# Substitutions in a nanobody directed at ribosomal protein bL21

The target was the bacterial large ribosomal subunit protein bL21.

Target sequence: MSYAIIETGGKQYRVEVGRFYDVELLEAEPDSKLTIDKVLFANLDGDISIGQPIVDNASVEVTVLRHLKAKKVIVYKMRPKKKTRRKNGHRQPLSRIMVEAINLSGKAA

Starting nanobody, numbered sequentially along the chain like the target: QVQLQESGGGLVQPGGSLRLSCAASGSISNIEGLGWYRQPPGKQREWVATILPSGTPLYADSVKGRFAISRDNAKNTVYLQMNDLKPEDTAVYYCNAESDDTESWGQGTQVTVSS

Modelled complex:
């Protein structure tokens, strides 16, 4: 089994080749390719690399599909005596990516 | 739900070709990717190819230049043309559809590359 843990937008994601993930918004055009160099951990068919904190010579190649908003989350205050504000939904901006490859020192998954 | 039906598998000699088909039916709107995975004997399932809604094909490095994915939107069918087949391509090939928060798999079709 091959997977990597990447960091982007201050969050970490466990990714596998061929899968789609919604990550924190990326500054890339839809249908463009992007390389993520912040790889914290990689397992390429049992060949494990652990970052200290970043795995050297590791990268994850992705294609950005589109940008979207996360599901609506309702945020309200716990002050029931005065409800003068309307409930507002919050939708985090995200980018949907497809993972094409996990590279480590010239190897790929 | 999306329902997927594969066909086209079989026995072929090294260097030969096969074309796999995957017909999609059901709730097929909002499919983000249609593609193929394979499971070689005694190994875990691995990604082979995906065709994006834009029509852009993506391939695993092991099959680039030998396999071609395409889609016929009128028939809601995705194809995998496999050329220059090698014994290591022997696997059960699965069609996969990913949409929103759901994922669908076909039943699989056996491809055997042997002398």
């Amino acid at each position: 089994m091959s997977y990597a843990i990447i960091e982007t937008g201050g969050k970490q994601y466990r990714v596998e080749v061929g899968r789609f993930y919604d990550v924190e918004l990326l500054e890339a055009e839809p249908d463009s390719k992007l390389t993520i160099d912040k790889v914290l951990f990689a397992n390429l068919d049992g060949d494990i690399s652990i970052g200290q904190p970043i795995v050297d010579n590791a990268s994850v190649e992705v294609t950005v599909l589109r940008h979207l908003k996360a599901k609506k989350v309702i945020v309200y205050k716990m002050r029931p005596k005065k409800k003068t504000r309307r409930k507002n939904g919050h939708r985090q901006p995200l980018s949907r990516i497809m993972v094409e490859a996990i590279n480590l020192s010239g190897k790929a998954a | 739900q999306v329902q997927l039906q594969e066909s086209g598998g079989g026995l072929v000699q090294p260097g030969g070709s096969l074309r796999l088909s995957c017909a999609a039916s059901g709730s097929i709107s909002n499919i983000e990717g249609l593609g193929w995975y394979r499971q070689p004997p005694g190994k875990q399932r691995e990604w082979v190819a995906t065709i994006l809604p834009s029509g852009t094909p993506l391939y695993a490095d092991s099959v680039k230049g030998r396999f071609a994915i395409s889609r016929d939107n009128a028939k809601n069918t995705v194809y995998l043309q496999m050329n220059d087949l090698k014994p290591e391509d022997t696997a059960v090939y699965y069609c996969n559809a990913e949409s929103d928060d759901t994922e669908s798999w076909g039943q699989g079709t056996q491809v055997t590359v042997s002398s």

All structures and binding changes described here were computed from predicted interfaces, and none was measured.

## p.Leu52Asn and p.Leu58Tyr

The first design changed CDR2, where Leu52 rested against the target's Phe20 and Leu65, and Leu58 against its Met98 and Glu100. Predicted affinity fell sharply from that of the starting nanobody, which remained the running best. No reliable binding mode emerged. A polar amide may have suited the nonpolar patch poorly, or the tyrosine may have been too large.

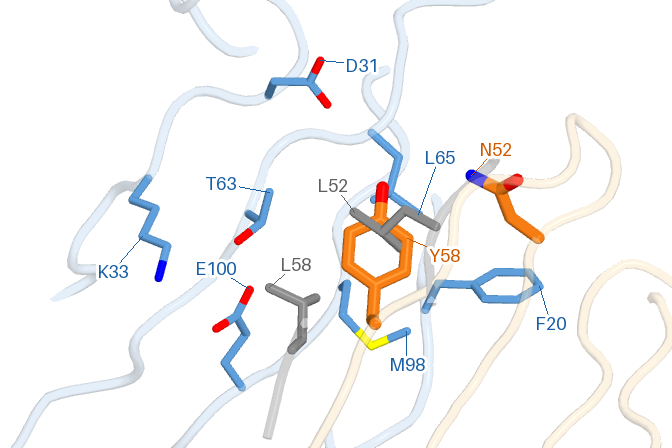
Binder substitutions p.Leu52Asn and p.Leu58Tyr near target Phe20, Leu65, Met98 and Glu100, with old side chains gray, new ones orange and target residues blue. Dashes in these pictures mark polar contacts in a single prediction; the description keeps to bonds found in a majority of the models.

## p.Glu32Asp and p.Gly33Ile

In CDR1, Glu32 formed salt bridges with the target's Arg66 and Arg96, while Gly33 only grazed its Phe20. Replacing both reduced predicted binding. Ile33 packed against target Phe20 and Leu65, but Asp32 made no lasting contact and the binder's Leu52 lost Phe20. The isoleucine may have crowded its neighbours, although the substitutions were not separated here.

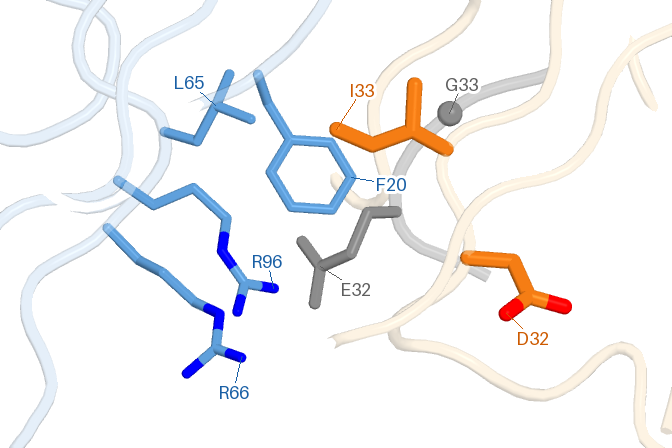
Binder p.Glu32Asp and p.Gly33Ile with target Phe20, Leu65, Arg66 and Arg96.

## p.Ser54Ala

Ser54 in CDR2 lay at the margin of the interface, just brushing the target's Asp31. Removing its hydroxyl was predicted to be damaging. Alanine made the same faint contact, so the contacts did not explain the loss.

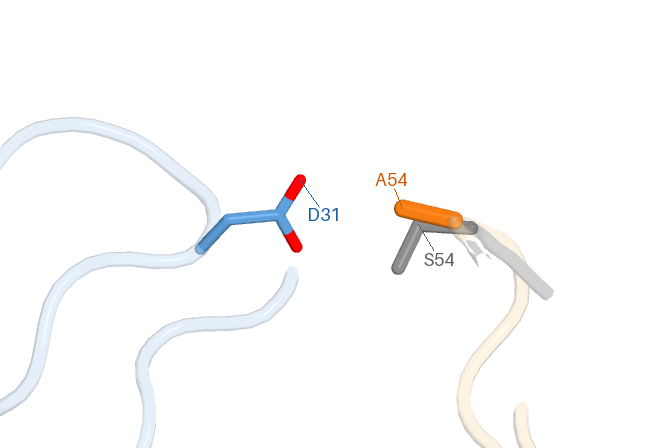
Binder p.Ser54Ala beside target Asp31.

## p.Glu103Asp

This substitution shortened a CDR3 acid that was paired with the target's Arg19. Predicted binding was essentially unchanged, and the design was not kept. Asp103 preserved the salt bridge. The binder's Tyr37 and Asn96 gained hydrogen bonds to Arg19, and its Glu32 met target Phe20 as Leu52 withdrew from that ring. The flexible arginine apparently accommodated either length of acid.

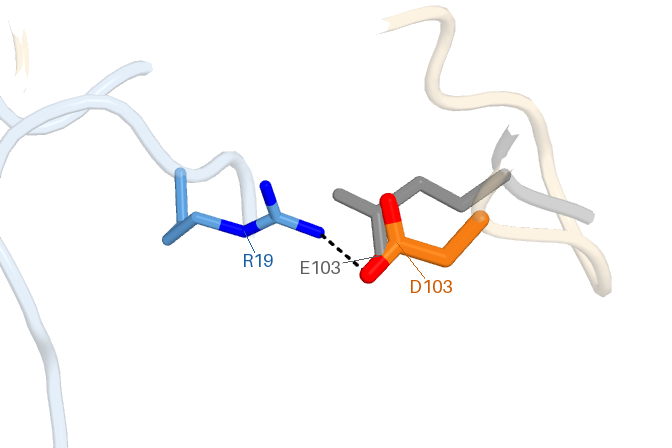
Binder p.Glu103Asp beside target Arg19.

## p.Ser54Asn

Serine's light touch on the target's Asp31 was next exchanged for a larger polar group. The design was expected to be a much weaker binder, and it could not be placed on the target with confidence. Asparagine can donate hydrogen bonds too, so polarity alone seemed insufficient here.

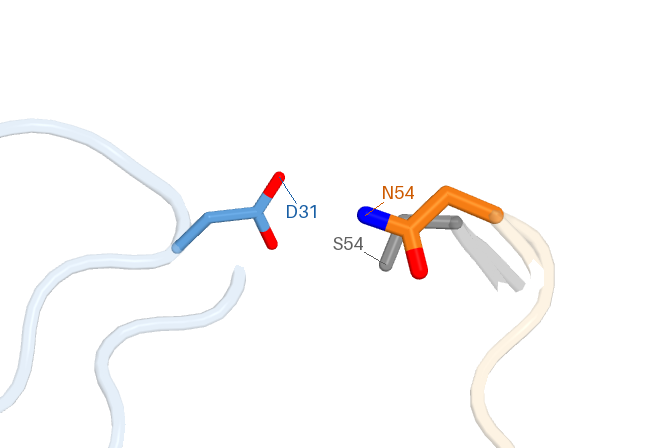
Binder p.Ser54Asn near target Asp31, with the variant superimposed on the earlier design's pose.

## p.Gly33Ala and p.Leu52Phe

Both Gly33 in CDR1 and Leu52 in CDR2 faced the target's Phe20, the glycine only marginally, and the leucine also met target Leu65. Enlarging them together caused a steep fall in predicted affinity and left the binding mode uncertain. Crowding around Phe20 was plausible, but neither substitution could be singled out.

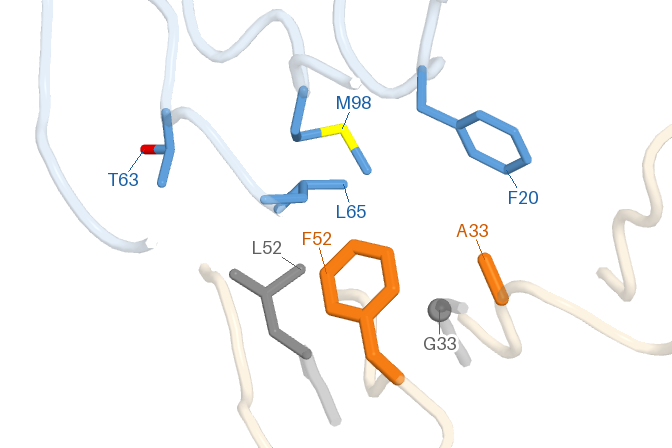
Binder p.Gly33Ala and p.Leu52Phe with target Phe20, Thr63, Leu65 and Met98.

## p.Ser54Asp

Here an acid replaced the serine that skirted the target's Asp31. Predicted binding was greatly reduced, with no dependable arrangement of the complex. Repulsion between the carboxylates may have contributed, but could not account for the losses with alanine and asparagine. The CDR2 loop perhaps relied on serine's combination of small size and a hydroxyl.

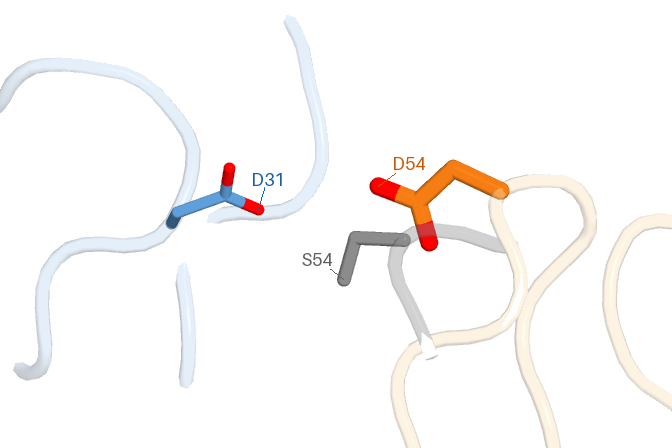
Binder p.Ser54Asp beside target Asp31.

## p.Glu98Ile and p.Glu103Tyr

These CDR3 glutamates both formed salt bridges with the target's Arg19, and Glu98 also leaned on its Phe20. The pair of substitutions was predicted to be tolerated, without displacing the running best. Ile98 kept the Phe20 contact, while Tyr103 lay against Arg19 and hydrogen-bonded to the Phe20 backbone. The binder's Asp101 came near the like-charged target Asp22. The salt bridges seemed dispensable, perhaps because other contacts compensated.

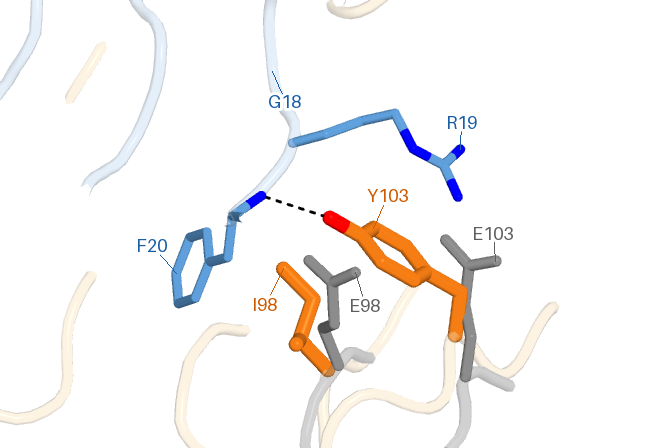
Binder p.Glu98Ile and p.Glu103Tyr with target Gly18, Arg19 and Phe20.

## p.Gly33Phe

An aromatic ring replaced the CDR1 glycine, which scarcely reached the target's Phe20. Predicted affinity fell. Phe33 packed against target Phe20, Leu65 and Arg96, but the binder's Glu32 stopped packing on Arg96 and its Leu52 left Phe20. The ring probably took space that its neighbours had used, so new contacts came at the expense of existing ones.

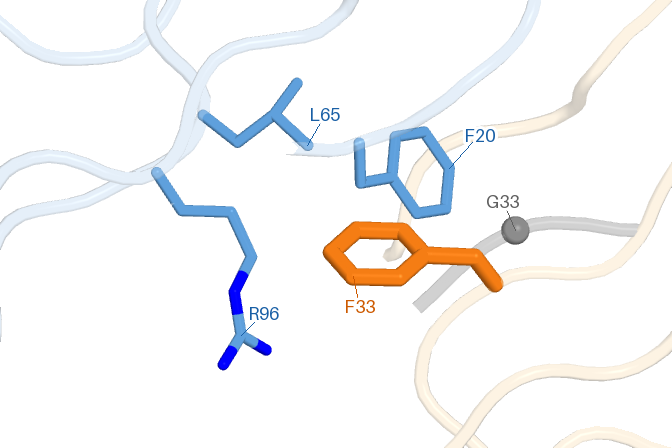
Binder p.Gly33Phe with target Phe20, Leu65 and Arg96.

## p.Leu52Val

The CDR2 leucine lying across the target's Phe20 and Leu65 was trimmed to valine. Predicted binding stayed about level, and the starting nanobody was retained. Val52 reached only Leu65, while the binder's Glu32 picked up contact with Phe20. That exchange may have offset the smaller hydrophobic surface.

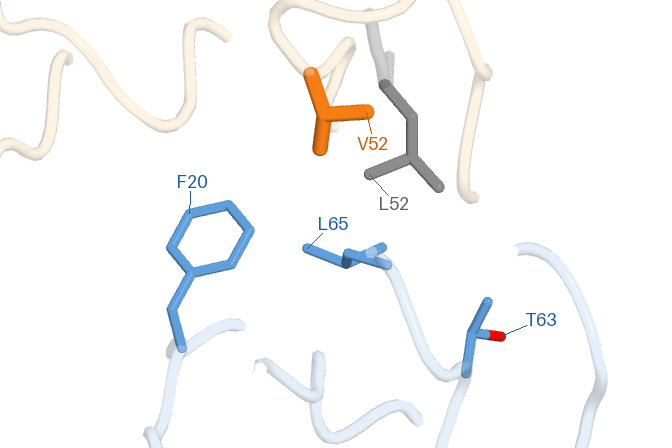
Binder p.Leu52Val with target Phe20, Thr63 and Leu65.

## p.Leu58Val

The same shortening was applied to Leu58 in CDR2, which sat on the target's Met98 and Glu100. Predicted affinity rose, and this design became the running best. Valine kept both contacts, and the binder's Leu52 now also reached target Thr63 and Met98. A compact side chain probably let CDR2 settle more closely against these target strands.

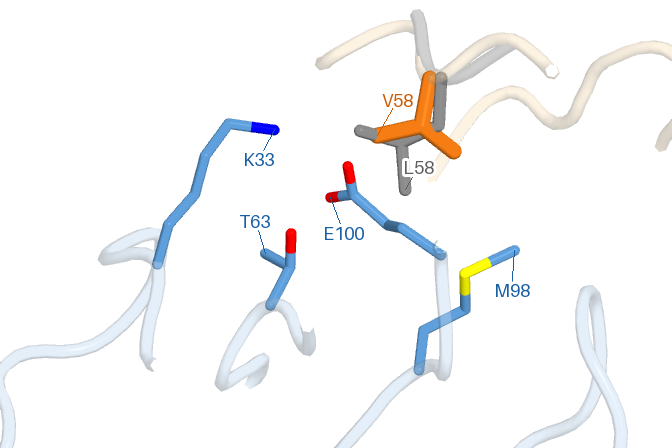
Binder p.Leu58Val with target Lys33, Thr63, Met98 and Glu100.

## p.Gly33Pro and p.Leu52Ile

In the Val58 background, Leu52 touched the target's Phe20, Thr63, Leu65 and Met98, while Gly33 remained at the fringe of Phe20. Replacing both was predicted to be severely damaging, and no convincing complex was obtained. Proline could have constrained the CDR1 backbone, or isoleucine's branching could have disturbed CDR2 packing.

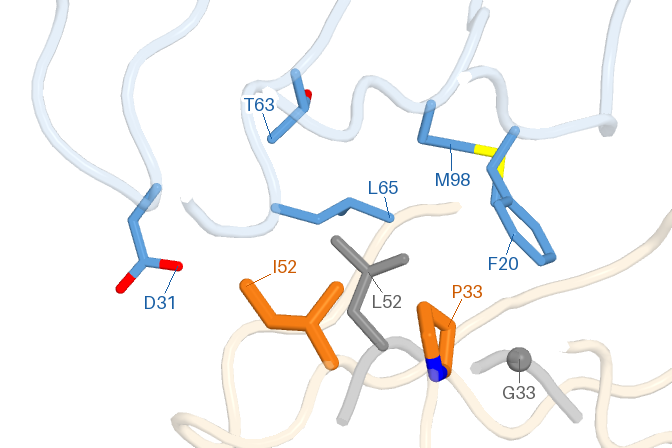
Binder p.Gly33Pro and p.Leu52Ile with target Phe20, Thr63, Leu65 and Met98.

## p.Asp100Asn

Asp100 in CDR3 formed a salt bridge with the target's Arg96 in the running best. Neutralizing it left predicted binding much the same, and the substitution was not adopted. Asn100 had no persistent target contact. The ion pair therefore appeared to contribute little, possibly because the binder's Glu32 already engaged that arginine.

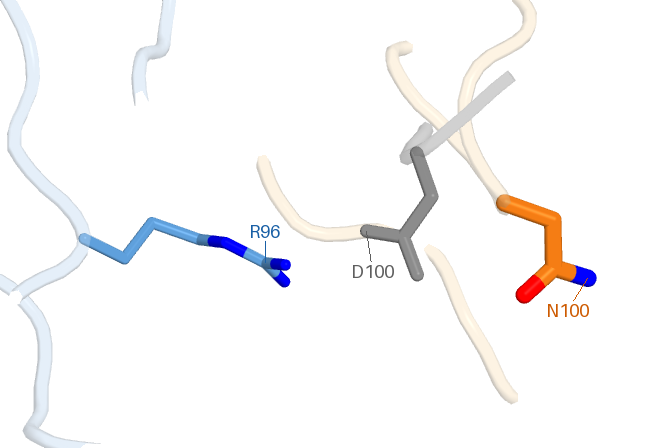
Binder p.Asp100Asn beside target Arg96.

## p.Glu32Asp

Glu32 in CDR1, then packing on the target's Phe20 and Arg96 and pairing with its Arg66 and Arg96, was shortened on its own. This design was expected to be a stronger binder and became the running best, carrying Asp32 and Val58. Aspartate retained those interactions and added packing on target Leu65, suggesting that the shorter acid drew the loop closer. The earlier loss with Asp32 may thus have reflected the accompanying Ile33, although position 58 also differed.

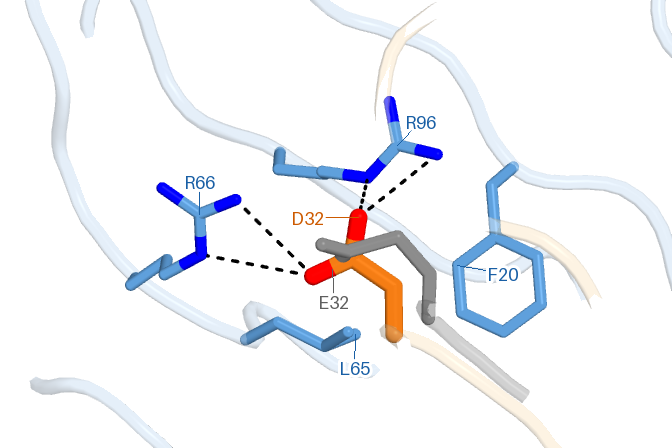
Binder p.Glu32Asp with target Phe20, Leu65, Arg66 and Arg96.

## p.Asp32Tyr and p.Val58Phe

Aromatic residues replaced Asp32, which bridged the target's Arg66 and Arg96 beside Phe20 and Leu65, and Val58, which rested on its Met98 and Glu100. Predicted binding was reduced. Tyr32 packed on Phe20 and Arg96 but gave up the salt bridges and Leu65. Phe58 extended to target Thr63, which the binder's Leu52 no longer reached. Lost charge pairing, added bulk or both could have been responsible.

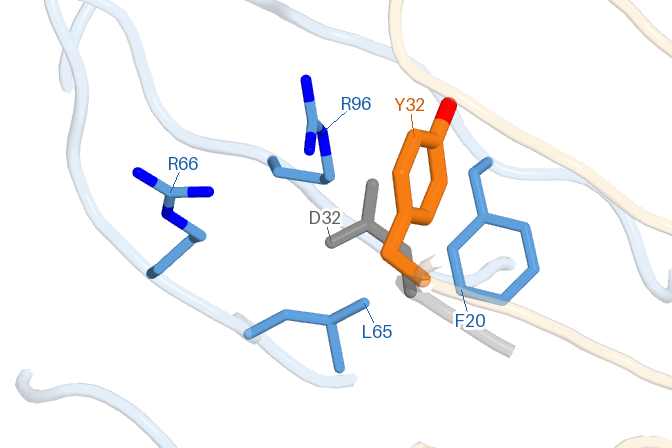
Binder p.Asp32Tyr with target Phe20, Leu65, Arg66 and Arg96.

## p.Val58Met

A long, flexible side chain replaced the CDR2 valine over the target's Met98 and Glu100. The result was expected to be a weaker binder. Like phenylalanine, methionine kept these contacts and reached target Thr63, while the binder's Leu52 lost it. This repeated pattern suggested that larger residues at position 58 interfered with Leu52 packing.

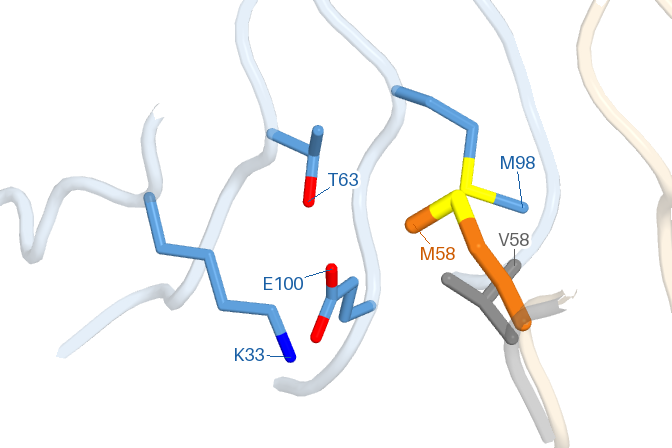
Binder p.Val58Met with target Lys33, Thr63, Met98 and Glu100.

## p.Glu103Ile

The CDR3 glutamate paired with the target's Arg19 was exchanged for a hydrophobic residue. The substitution was predicted to be tolerated but was not carried forward. Ile103 packed against Arg19, and elsewhere the binder's Asp100 lost a salt bridge to target Arg66. Arginine offers a hydrocarbon stem as well as a charge, which may explain why such different partners served.

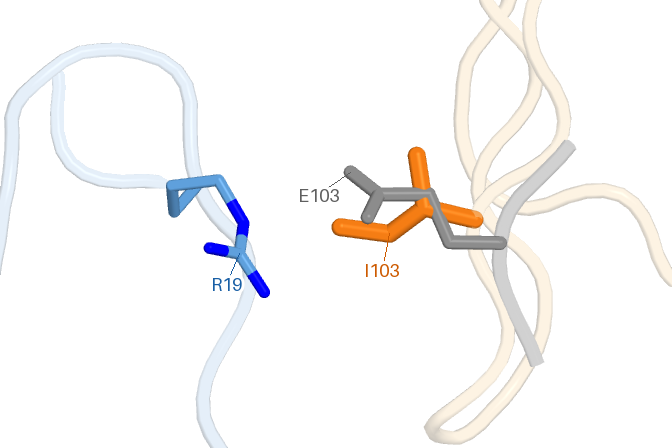
Binder p.Glu103Ile beside target Arg19.

## p.Asp32Gly

This design removed the CDR1 side chain that paired with the target's Arg66 and Arg96 and touched its Phe20 and Leu65. Predicted affinity plunged, and no well-defined binding mode remained. The acid probably served as an anchor, though consecutive glycines might also have loosened the loop.

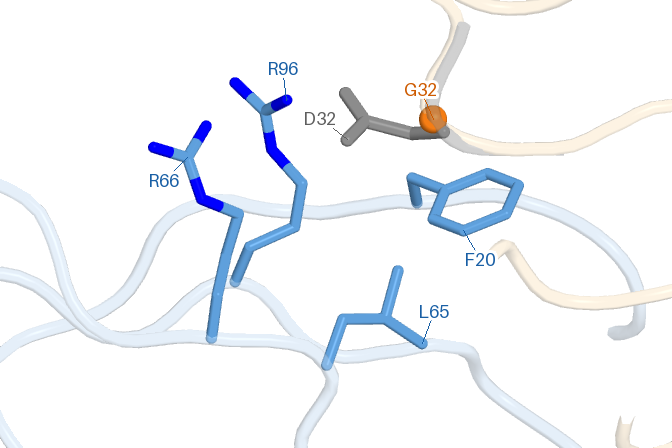
Binder p.Asp32Gly with target Phe20, Leu65, Arg66 and Arg96.

## p.Pro53Arg and p.Glu98His

Pro53 in CDR2 made only glancing contact with the target's Leu65, whereas Glu98 in CDR3 paired with its Arg19 and packed on Phe20. Substituting both improved predicted binding, and both were kept. His98 stayed on Phe20 without the salt bridge, and the binder's Asp100 gained a backbone hydrogen bond to target Arg96. Arg53 lay near the like-charged target Arg66, ordinarily an unfavorable arrangement. The contacts did not clearly explain the gain, and neither substitution was tested alone.

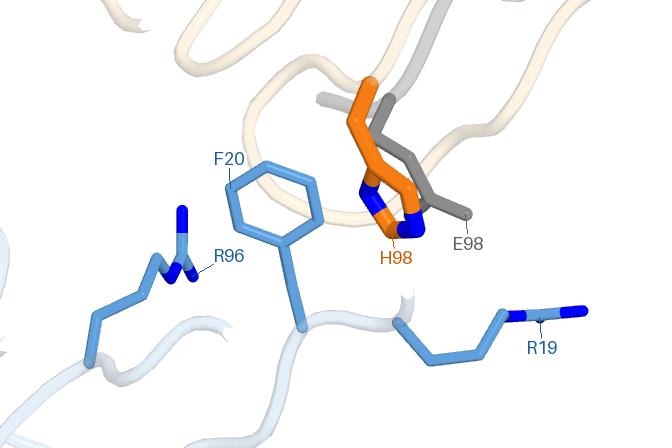
Binder p.Glu98His with target Arg19, Phe20 and Arg96.

## What the predictions favored against bL21

The best design overall carried p.Glu32Asp, p.Pro53Arg, p.Leu58Val and p.Glu98His. It was expected to be a much stronger binder than the starting nanobody, although its modelled interface was only moderately certain.

Final sequence: QVQLQESGGGLVQPGGSLRLSCAASGSISNIDGLGWYRQPPGKQREWVATILRSGTPVYADSVKGRFAISRDNAKNTVYLQMNDLKPEDTAVYYCNAHSDDTESWGQGTQVTVSS

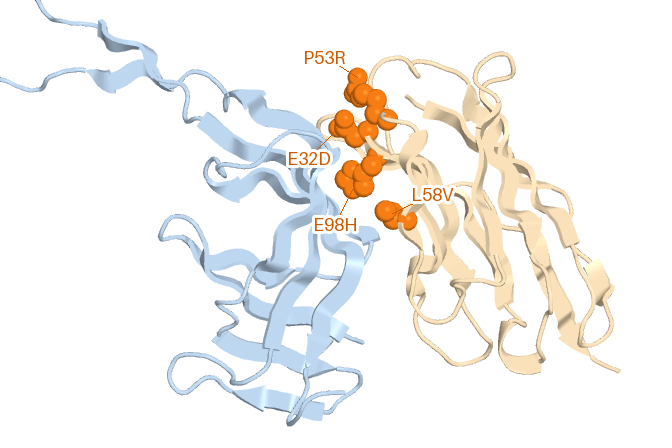
The final complex, with the target pale blue, the binder pale orange and side chains that differ from the start shown as orange spheres.

The predictions favored a short acid at binder position 32, facing the target's Arg66 and Arg96, and close packing over its Phe20, Thr63, Leu65 and Met98. In CDR2, that meant a modest aliphatic residue at position 52, either leucine or valine, and a compact valine at 58. The binder's Trp47 covered target Val17, Gly18, Met98 and Glu100, its Thr50 met Met98, and its Tyr37 hydrogen-bonded to the Gly18 backbone. These residues were never varied, so their requirements remained untested.

CDR3 was more permissive. Every residue tried at binder position 98 packed on target Phe20, position 103 accepted acidic, aromatic or aliphatic side chains against target Arg19, and position 100 did not need its charge. Arg53 and His98 were supported only as a pair.

The predictions argued against removing the binder's acid at position 32, enlarging position 58, or replacing Ser54 with alanine, asparagine or aspartate. Every design that replaced Gly33 also fared worse, although only phenylalanine was tested alone. Against this target, compact side chains that left their neighbours room to pack were generally favored over larger ones that reached further.